Biochemist: The target is an MmcQ/YjbR family DNA-binding protein from Alphaproteobacteria: MPSTPEEVRRLAGSLPEVTEGAHNGHPDFRILGRIFATLWVEEERLVLRLSHAQQVEWIEAEPNLFEAVDGAWGRRGWTSLTLWEADEDRLAAALLAAWREVAPAAYDQL

The starting binder is a nanobody, numbered sequentially rather than by an antibody scheme: QVQLVESGGGLVQAGGSLRLSCAASGSISAKNVMGWYRQAPGKQRELVAAIFSSGFIYYADSVKGRFTLSRDNAKNTVYLQMNSLKPEDTAVYYCNVDTRGEYWGQGTQVTVSS

Predicted structure:
């Protein structure tokens, strides 16, 4: 079953210390104030921060689902997930991975 | 602080079953994501199954239909029932709790012989 923007909000909200905000009119998801994902509702895409290793591995395994964001952001691990290509399991795994990538820095700033 | 105690690993023939347990104590709640990762020699640690605070349960494609994750909130314990085990399931299995800091167990070896 394809994922939707509503499902993104539901799953992201089930992660510890996550809040929803907005950036330039697009919903984003933050762990203690640090953005780990942004939601592009009209494009049905979720952009999320992965480690470089995960980004390479996941794009290689599922190039229809994942692609690096263009330019410097992509080189920093920001990765686009196409929602209609993702089932709930892939969406959940992606959100958790992004949360885990950003969480250490978020907790350190406390 | 969180302490994790894993148990249930061992040696089993292909097609067999094992049940892993992970008891967590310390500063945790039902809001924390708990689950299992595994790492085979020379490979990266991979997510196997996780239970989210909403009750949603993730399974990796390689284990879906064969493994069942469950949680006993009263005991802060998660169980991984592993059925129809294959040699490729051989790995060290690590319990994980995502809290303020990442907390991992010592790992428990699962070896599936052909």
């Amino acid at each position: 079953m394809p994922s939707t923007p509503e499902e993104v909000r539901r799953l992201a909200g089930s992660l510890p210390e996550v809040t929803e905000g907005a950036h330039n009119g697009h919903p984003d998801f933050r762990i203690l104030g640090r953005i780990f994902a942004t939601l592009w509702v009209e494009e049905e895409r979720l952009v999320l921060r992965l480690s470089h290793a995960q980004q390479v591995e996941w794009i290689e395994a599922e190039p229809n689902l994942f692609e690096a964001v263009d330019g410097a952001w992509g080189r920093r691990g920001w990765t686009s997930l196409t929602l209609w290509e993702a089932d709930e399991d892939r969406l959940a795994a992606a959100l958790l991975a992004a949360w885990r990538e950003v969480a250490p820095a978020a907790y350190d700033q406390l | 602080q969180v302490q994790l105690v894993e148990s249930g690993g061992g040696l089993v023939q292909a097609g067999g079953s094992l049940r892993l347990s992970c008891a967590a104590s310390g500063s945790i709640s039902a809001k924390n994501v708990m689950g299992w990762y595994r790492q085979a020699p020379g490979k990266q640690r991979e997510l196997v199954a996780a239970i989210f605070s909403s009750g949603f349960i993730y399974y990796a494609d390689s284990v879906k239909g064969r493994f069942t994750l469950s949680r006993d909130n009263a005991k802060n314990t998660v169980y991984l029932q592993m059925n129809s085990l294959k040699p490729e399931d051989t790995a060290v299995y690590y319990c994980n709790v995502d809290t303020r800091g990442e907390y991992w167990g010592q790992g428990t070896q699962v070896t599936v012989s052909s």

Where do they meet?

Structural biologist: On a mostly helical face of the target, where L11, L15, A92, A93, L96 and W99 offer nonpolar surface. E7, E88, D89, R90 and R100 supply charges, and a loop runs from L15 to V18. All the structures and effects on binding here are computed, not measured.

Biochemist: With that design as the baseline, does V33H/Y58W/E102Q favour or disfavour binding?

Structural biologist: It is predicted to disfavour binding. In the baseline, binder V33 in CDR1 rests against target L96, Y58 in CDR2 lies on target D89 and A93, and E102 in CDR3 has no lasting contact. The larger rings may crowd the interface, but the variant has no reliable placement to check that against.

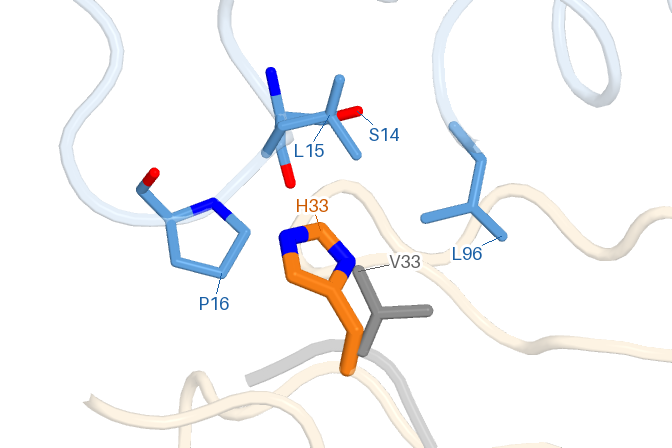
V33H is overlaid on the baseline pose near S14, L15, P16 and L96, with the old side chain gray, the new one orange and target residues blue. The close-ups each come from a single predicted structure, whose polar contacts are dashed; the text follows the consensus of the predictions, so the two can differ.

Biochemist: Does F52V/S53M/E102Q push affinity up or down?

Structural biologist: Down, in the prediction, and the docking becomes uncertain. Binder F52 in CDR2 spans target S14, L15, A92 and L96, while S53 hydrogen-bonds to the target's S14 backbone. Valine would cover less surface, and methionine lacks the hydroxyl.

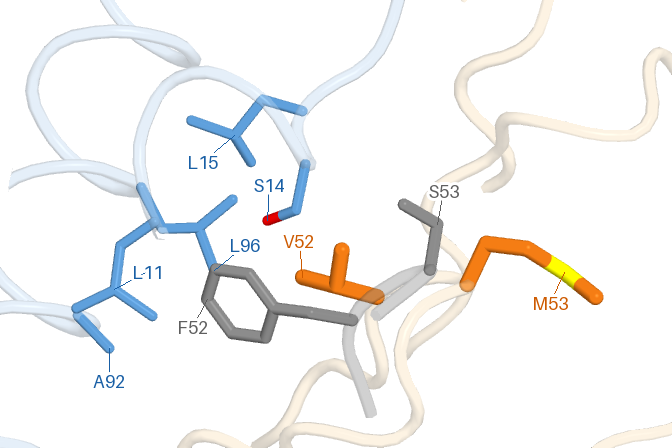
F52V/S53M is shown with target L11, S14, L15, A92 and L96.

Biochemist: Quick check on V33T/F52H/D98S: gain, loss or wash?

Structural biologist: A predicted loss, with no clear binding mode. Both binder side chains touching target L96 become more polar, which plausibly suits a leucine poorly. D98 in CDR3, which leans on target W99, also shrinks, so the cause could lie there too.

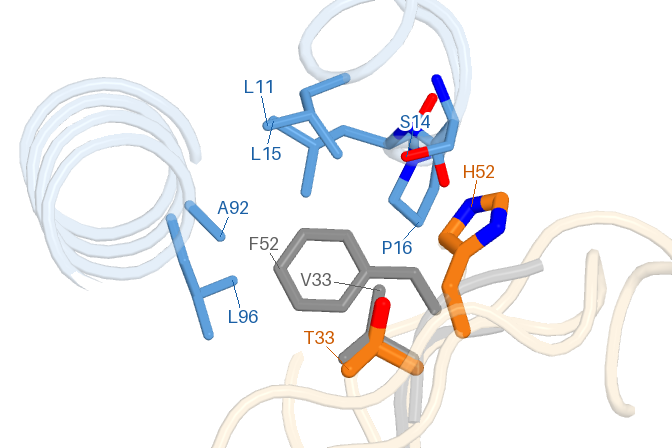
V33T/F52H is overlaid on the baseline pose near target L15, A92 and L96.

Biochemist: Is V33T/Y58F/Y59L an improvement or a regression?

Structural biologist: A computed regression, without a dependable pose. Threonine again brings a hydroxyl toward target L96, binder position 58 loses its own, and Y59, which only grazes target D89, loses its ring. This variant cannot separate those effects.

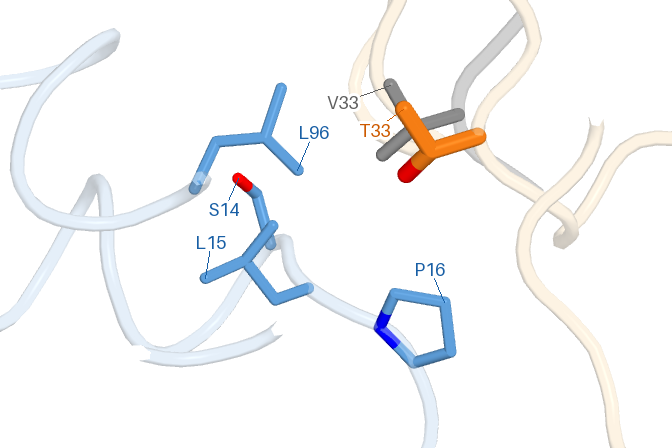
V33T appears beside target S14, L15, P16 and L96.

Biochemist: Does Y58F alone favour or disfavour binding?

Structural biologist: Neither, as modelled, so the baseline keeps its tyrosine. Phenylalanine lies against the same target residues, D89 and A93. The hydroxyl seems dispensable, which points toward V33T or Y59L as the trouble in the previous variant.

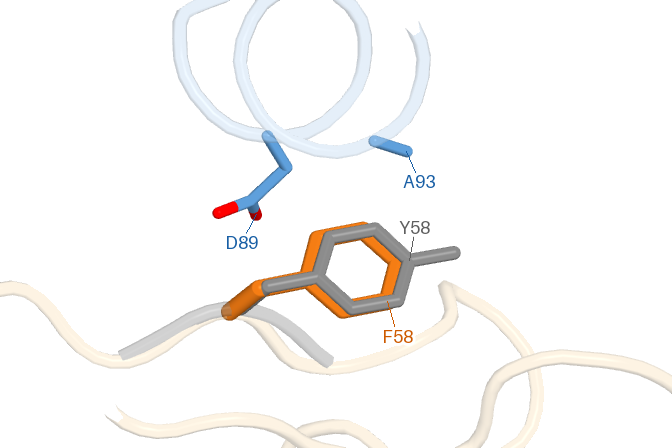
Y58F is drawn with target D89 and A93.

Biochemist: What about A50E: affinity up or down?

Structural biologist: Predicted affinity goes down. Binder A50 in CDR2 just brushes target L96, and with glutamate the complex is poorly defined. A longer, charged side chain probably finds neither room nor a partner beside that leucine.

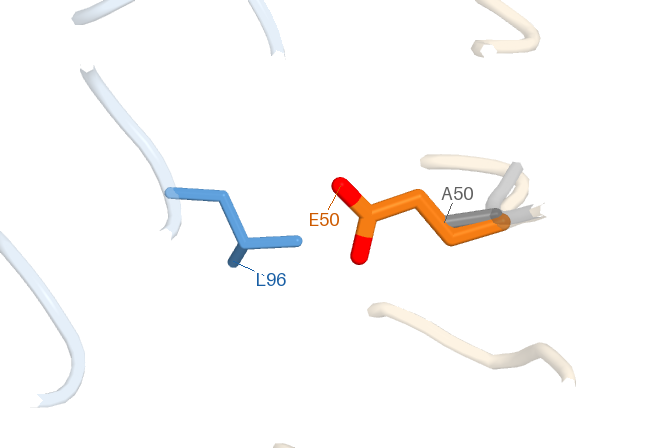
A50E is overlaid on the baseline pose next to target L96.

Biochemist: Gain, loss or wash for F52Y/F56L/T99K?

Structural biologist: A computed loss, with no convincing placement. Binder F52 acquires a hydroxyl in largely nonpolar surroundings, and F56 in CDR2 gives up the ring that covers target L11, E88 and A92. In CDR3, T99 only skims target W99 and Y107 and becomes a long cation. Any of these could contribute.

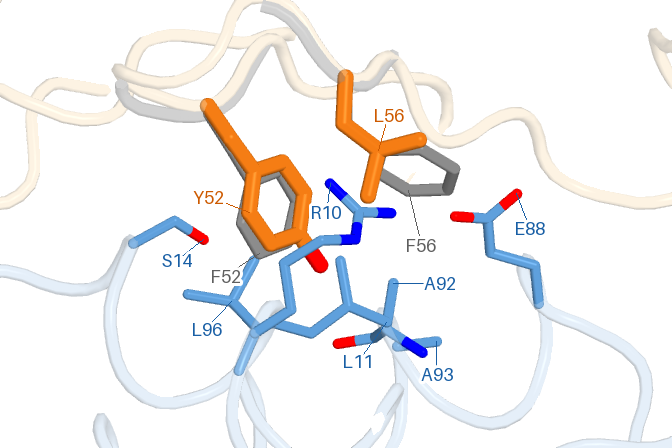
F52Y/F56L is overlaid on the baseline pose near target L11, E88, A92 and L96.

Biochemist: Does F52M/F56V/T99N improve on the baseline or regress?

Structural biologist: It is expected to regress, and its position on the target is unresolved. Binder positions 52 and 56 stay hydrophobic but lose their flat rings around target A92. Shape may matter as well as greasiness, though T99N clouds that inference.

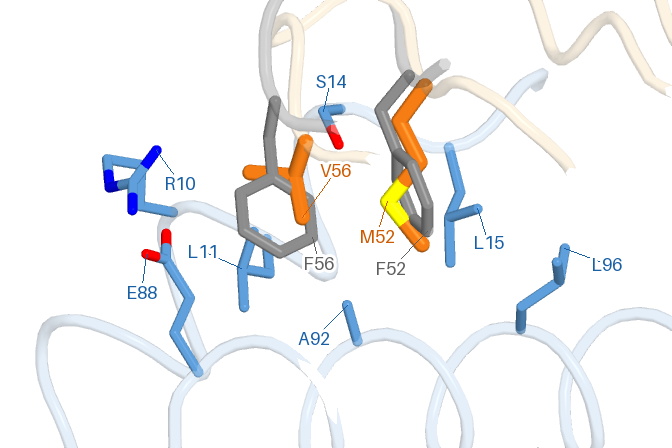
F52M/F56V is shown among target L11, L15, E88, A92 and L96.

Biochemist: Is K31R favourable or unfavourable for binding?

Structural biologist: Strongly favourable in the prediction, and it becomes the baseline. Binder K31 in CDR1 hardly reaches target P16, whereas arginine hydrogen-bonds to the backbone of target G13 and V18 and rests on S14. The charge is unchanged, so the likely advantage is the guanidinium group, which can donate to several carbonyls at once.

Elsewhere, the binder's T99 backbone gains a hydrogen bond to target Y107 and binder R100 settles against target E17, while F52 loses touch with target S14 and L96.

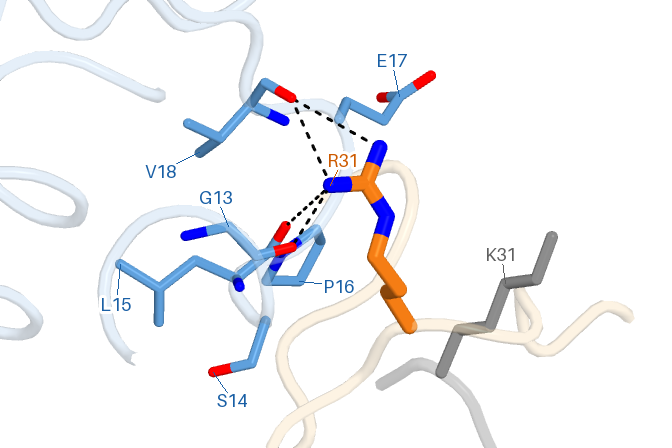
K31R is drawn with the target stretch from G13 to V18.

Biochemist: Which way does Y58K/N96S/T99R move affinity?

Structural biologist: Far down, by the computation, with no trustworthy pose. Binder Y58 loses its ring, and shortening N96 in CDR3 may break its hydrogen bond to target R100. T99 bonds to target Y107 through its backbone, which arginine could retain, but the added charge might sit badly near target R100.

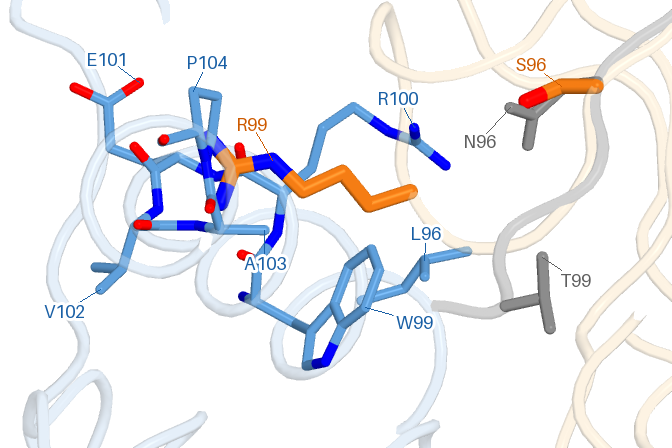
N96S/T99R is overlaid on the baseline pose near target L96, W99 and R100.

Biochemist: And F56R: gain, loss or wash?

Structural biologist: A large predicted loss. Binder F56 covers target L11, E88 and A92, and the arginine variant finds no settled arrangement. Losing that cover may be costly in this baseline, even with an acidic partner nearby.

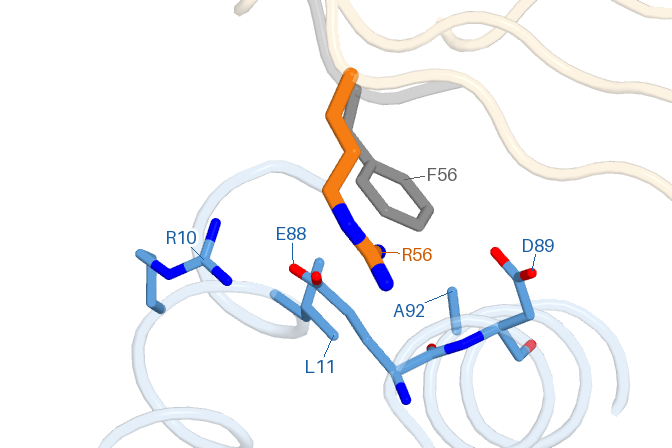
F56R is overlaid on the baseline pose near target L11, E88, D89 and A92.

Biochemist: Would you call R31E an improvement or a regression?

Structural biologist: A severe regression in the model, with the docking left in doubt. Binder R31 donates hydrogen bonds to the backbone of target G13 and V18. A carboxylate cannot do that, and target E17 may also repel it.

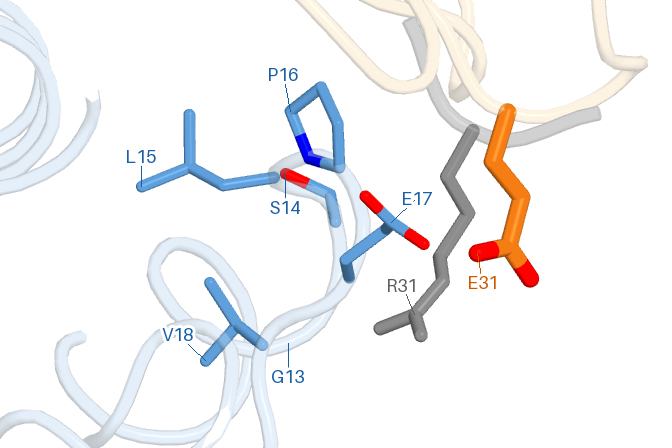
R31E is overlaid on the baseline pose beside target G13 through V18.

Biochemist: Does F56W/D98Y/G101W favour binding or disfavour it?

Structural biologist: It is predicted to disfavour it heavily, and no clear pose emerges. In this baseline, binder D98 touches target W99 and forms a salt bridge with target R100, while the G101 backbone in CDR3 bonds to target Y107. The substitutions remove that bridge and add bulk at every changed position, so crowding is plausible.

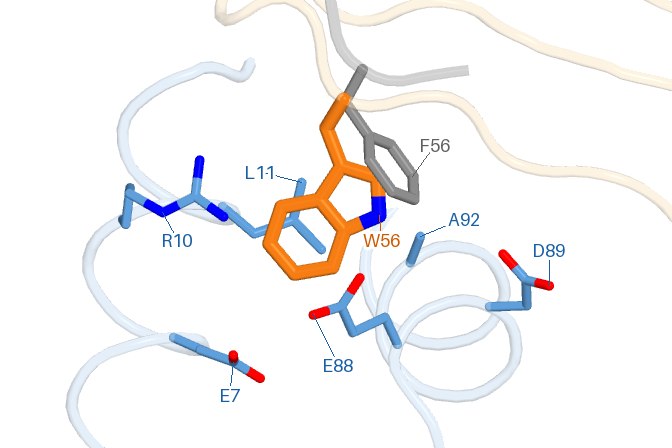
F56W is shown with target E7, L11, E88 and A92.

Biochemist: Does Y58D raise or lower affinity?

Structural biologist: It lowers predicted affinity sharply and leaves the placement uncertain. The binder's ring on target D89 and A93 gives way to a short acid facing another acid. Since phenylalanine is tolerated, I suspect lost packing, charge repulsion or both.

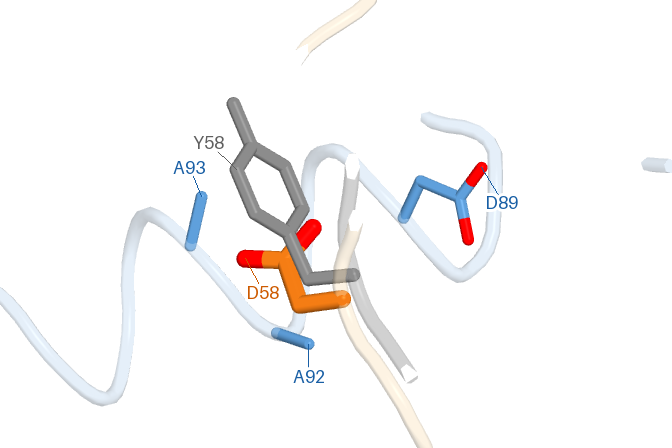
Y58D appears beside target D89, A92 and A93.

Biochemist: Is N32L/V33S/G101R a gain, a loss or a wash?

Structural biologist: A big computed loss, lacking a credible pose. Binder N32 in CDR1 has only glancing contact with target S14 and P16, so its contacts explain little. Serine at 33 offers less nonpolar surface to target L96, and replacing G101 may disturb the backbone that meets target Y107.

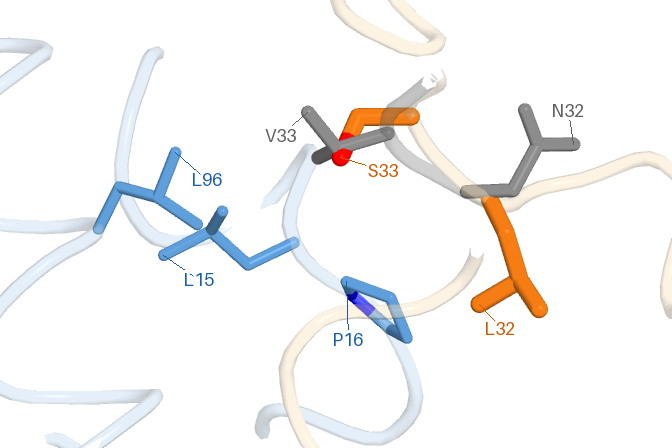
N32L/V33S is overlaid on the baseline pose near target L15, P16 and L96.

Biochemist: Improvement or regression with F56Y/Y58D/E102D?

Structural biologist: A marked predicted regression, with no well-defined complex. Y58D does comparable harm alone, so the others are hard to judge. Binder F56 gains a hydroxyl near target E88, and shortening E102 could strain the salt bridge it makes with target R100 in this baseline.

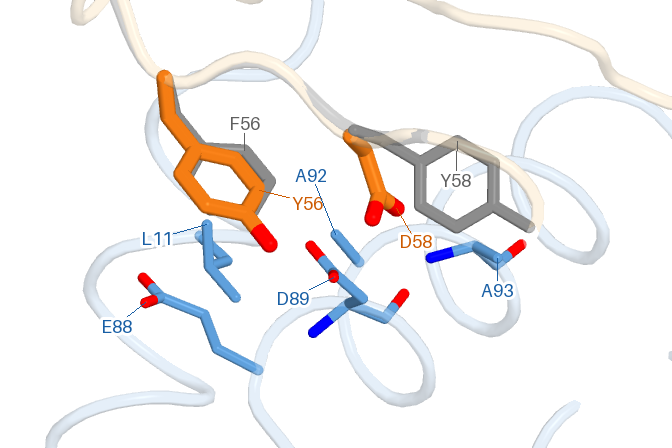
F56Y/Y58D is overlaid on the baseline pose near target L11, E88, D89 and A93.

Biochemist: Does A30S/R31K/D98L work for or against binding?

Structural biologist: For it, in the prediction, and all three substitutions enter the baseline. Binder L98 trades aspartate's salt bridge for packing against target P16, W99 and R100. K31 keeps the backbone bond to target G13, loses that to V18, and lies along S14 and L15. Position 30 in CDR1 makes no lasting contact either way.

Binder F52 regains target L96 and E102 leans on target R100, although binder Y37 and N96 lose their hydrogen bonds to that arginine. Leucine filling a nonpolar patch is an appealing explanation, but no variant isolates it.

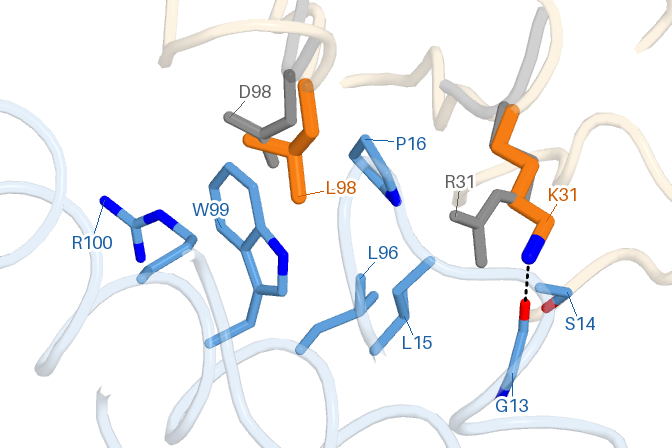
R31K/D98L is drawn with target G13, S14, L15, P16, W99 and R100.

Biochemist: Does K31R/F56R/Y58F send affinity up or down?

Structural biologist: Up, as computed, and this becomes the baseline. Binder R31 bonds to the backbone of target G13, L15 and V18. R56 swaps phenylalanine's packing for salt bridges with target E7 and E88, while F58 shifts from A93 to cover target L11, E88 and A92, still touching D89. Binder F52 exchanges target A92 for L11, the Y59 backbone bonds to target D89, and D61 comes close to the like-charged target D87.

As single substitutions in earlier baselines, F56R is predicted to hurt badly and Y58F to be neutral. Here F58 may supply the cover that position 56 gives up, but the credit cannot be divided.

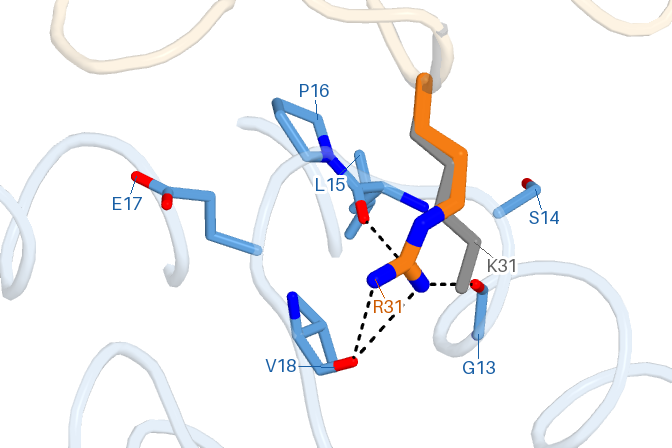
K31R is shown against target G13, S14, L15 and V18.

Biochemist: Which design comes out best overall?

Structural biologist: That last one, which carries A30S/K31R/F56R/Y58F/D98L relative to the start. It has a confidently modelled interface and far better predicted binding. Its sequence is: QVQLVESGGGLVQAGGSLRLSCAASGSISSRNVMGWYRQAPGKQRELVAAIFSSGRIFYADSVKGRFTLSRDNAKNTVYLQMNSLKPEDTAVYYCNVLTRGEYWGQGTQVTVSS

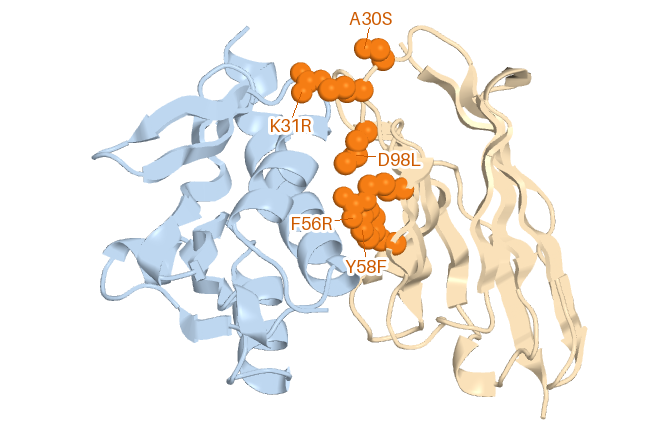
The whole final complex is shown with the target pale blue, the binder pale orange and side chains that differ from the start as orange spheres.

Biochemist: So what does this target want from a binder?

Structural biologist: The predictions favour a hydrogen-bond donor at binder position 31, preferably arginine, facing the target backbone from G13 to V18. That is the best-isolated gain. They also favour a nonpolar centre, with binder V33 and F52 on target L96, an aromatic ring at 58 and, in the best combination, leucine at 98 against target P16 and W99.

Around that centre, charges pair up: binder R56 with target E7 and E88, framework K64 with target D87 and D89, framework D61 with target R90, and E102 with target R100. Arginine at 56 is favoured only in the design that also has F58, L98 and S30.

The predictions argue most clearly against acids at binder positions 31, 50 and 58. Polar replacements for V33, and any replacement for F52 or G101, also look risky, though that evidence comes only from combined substitutions.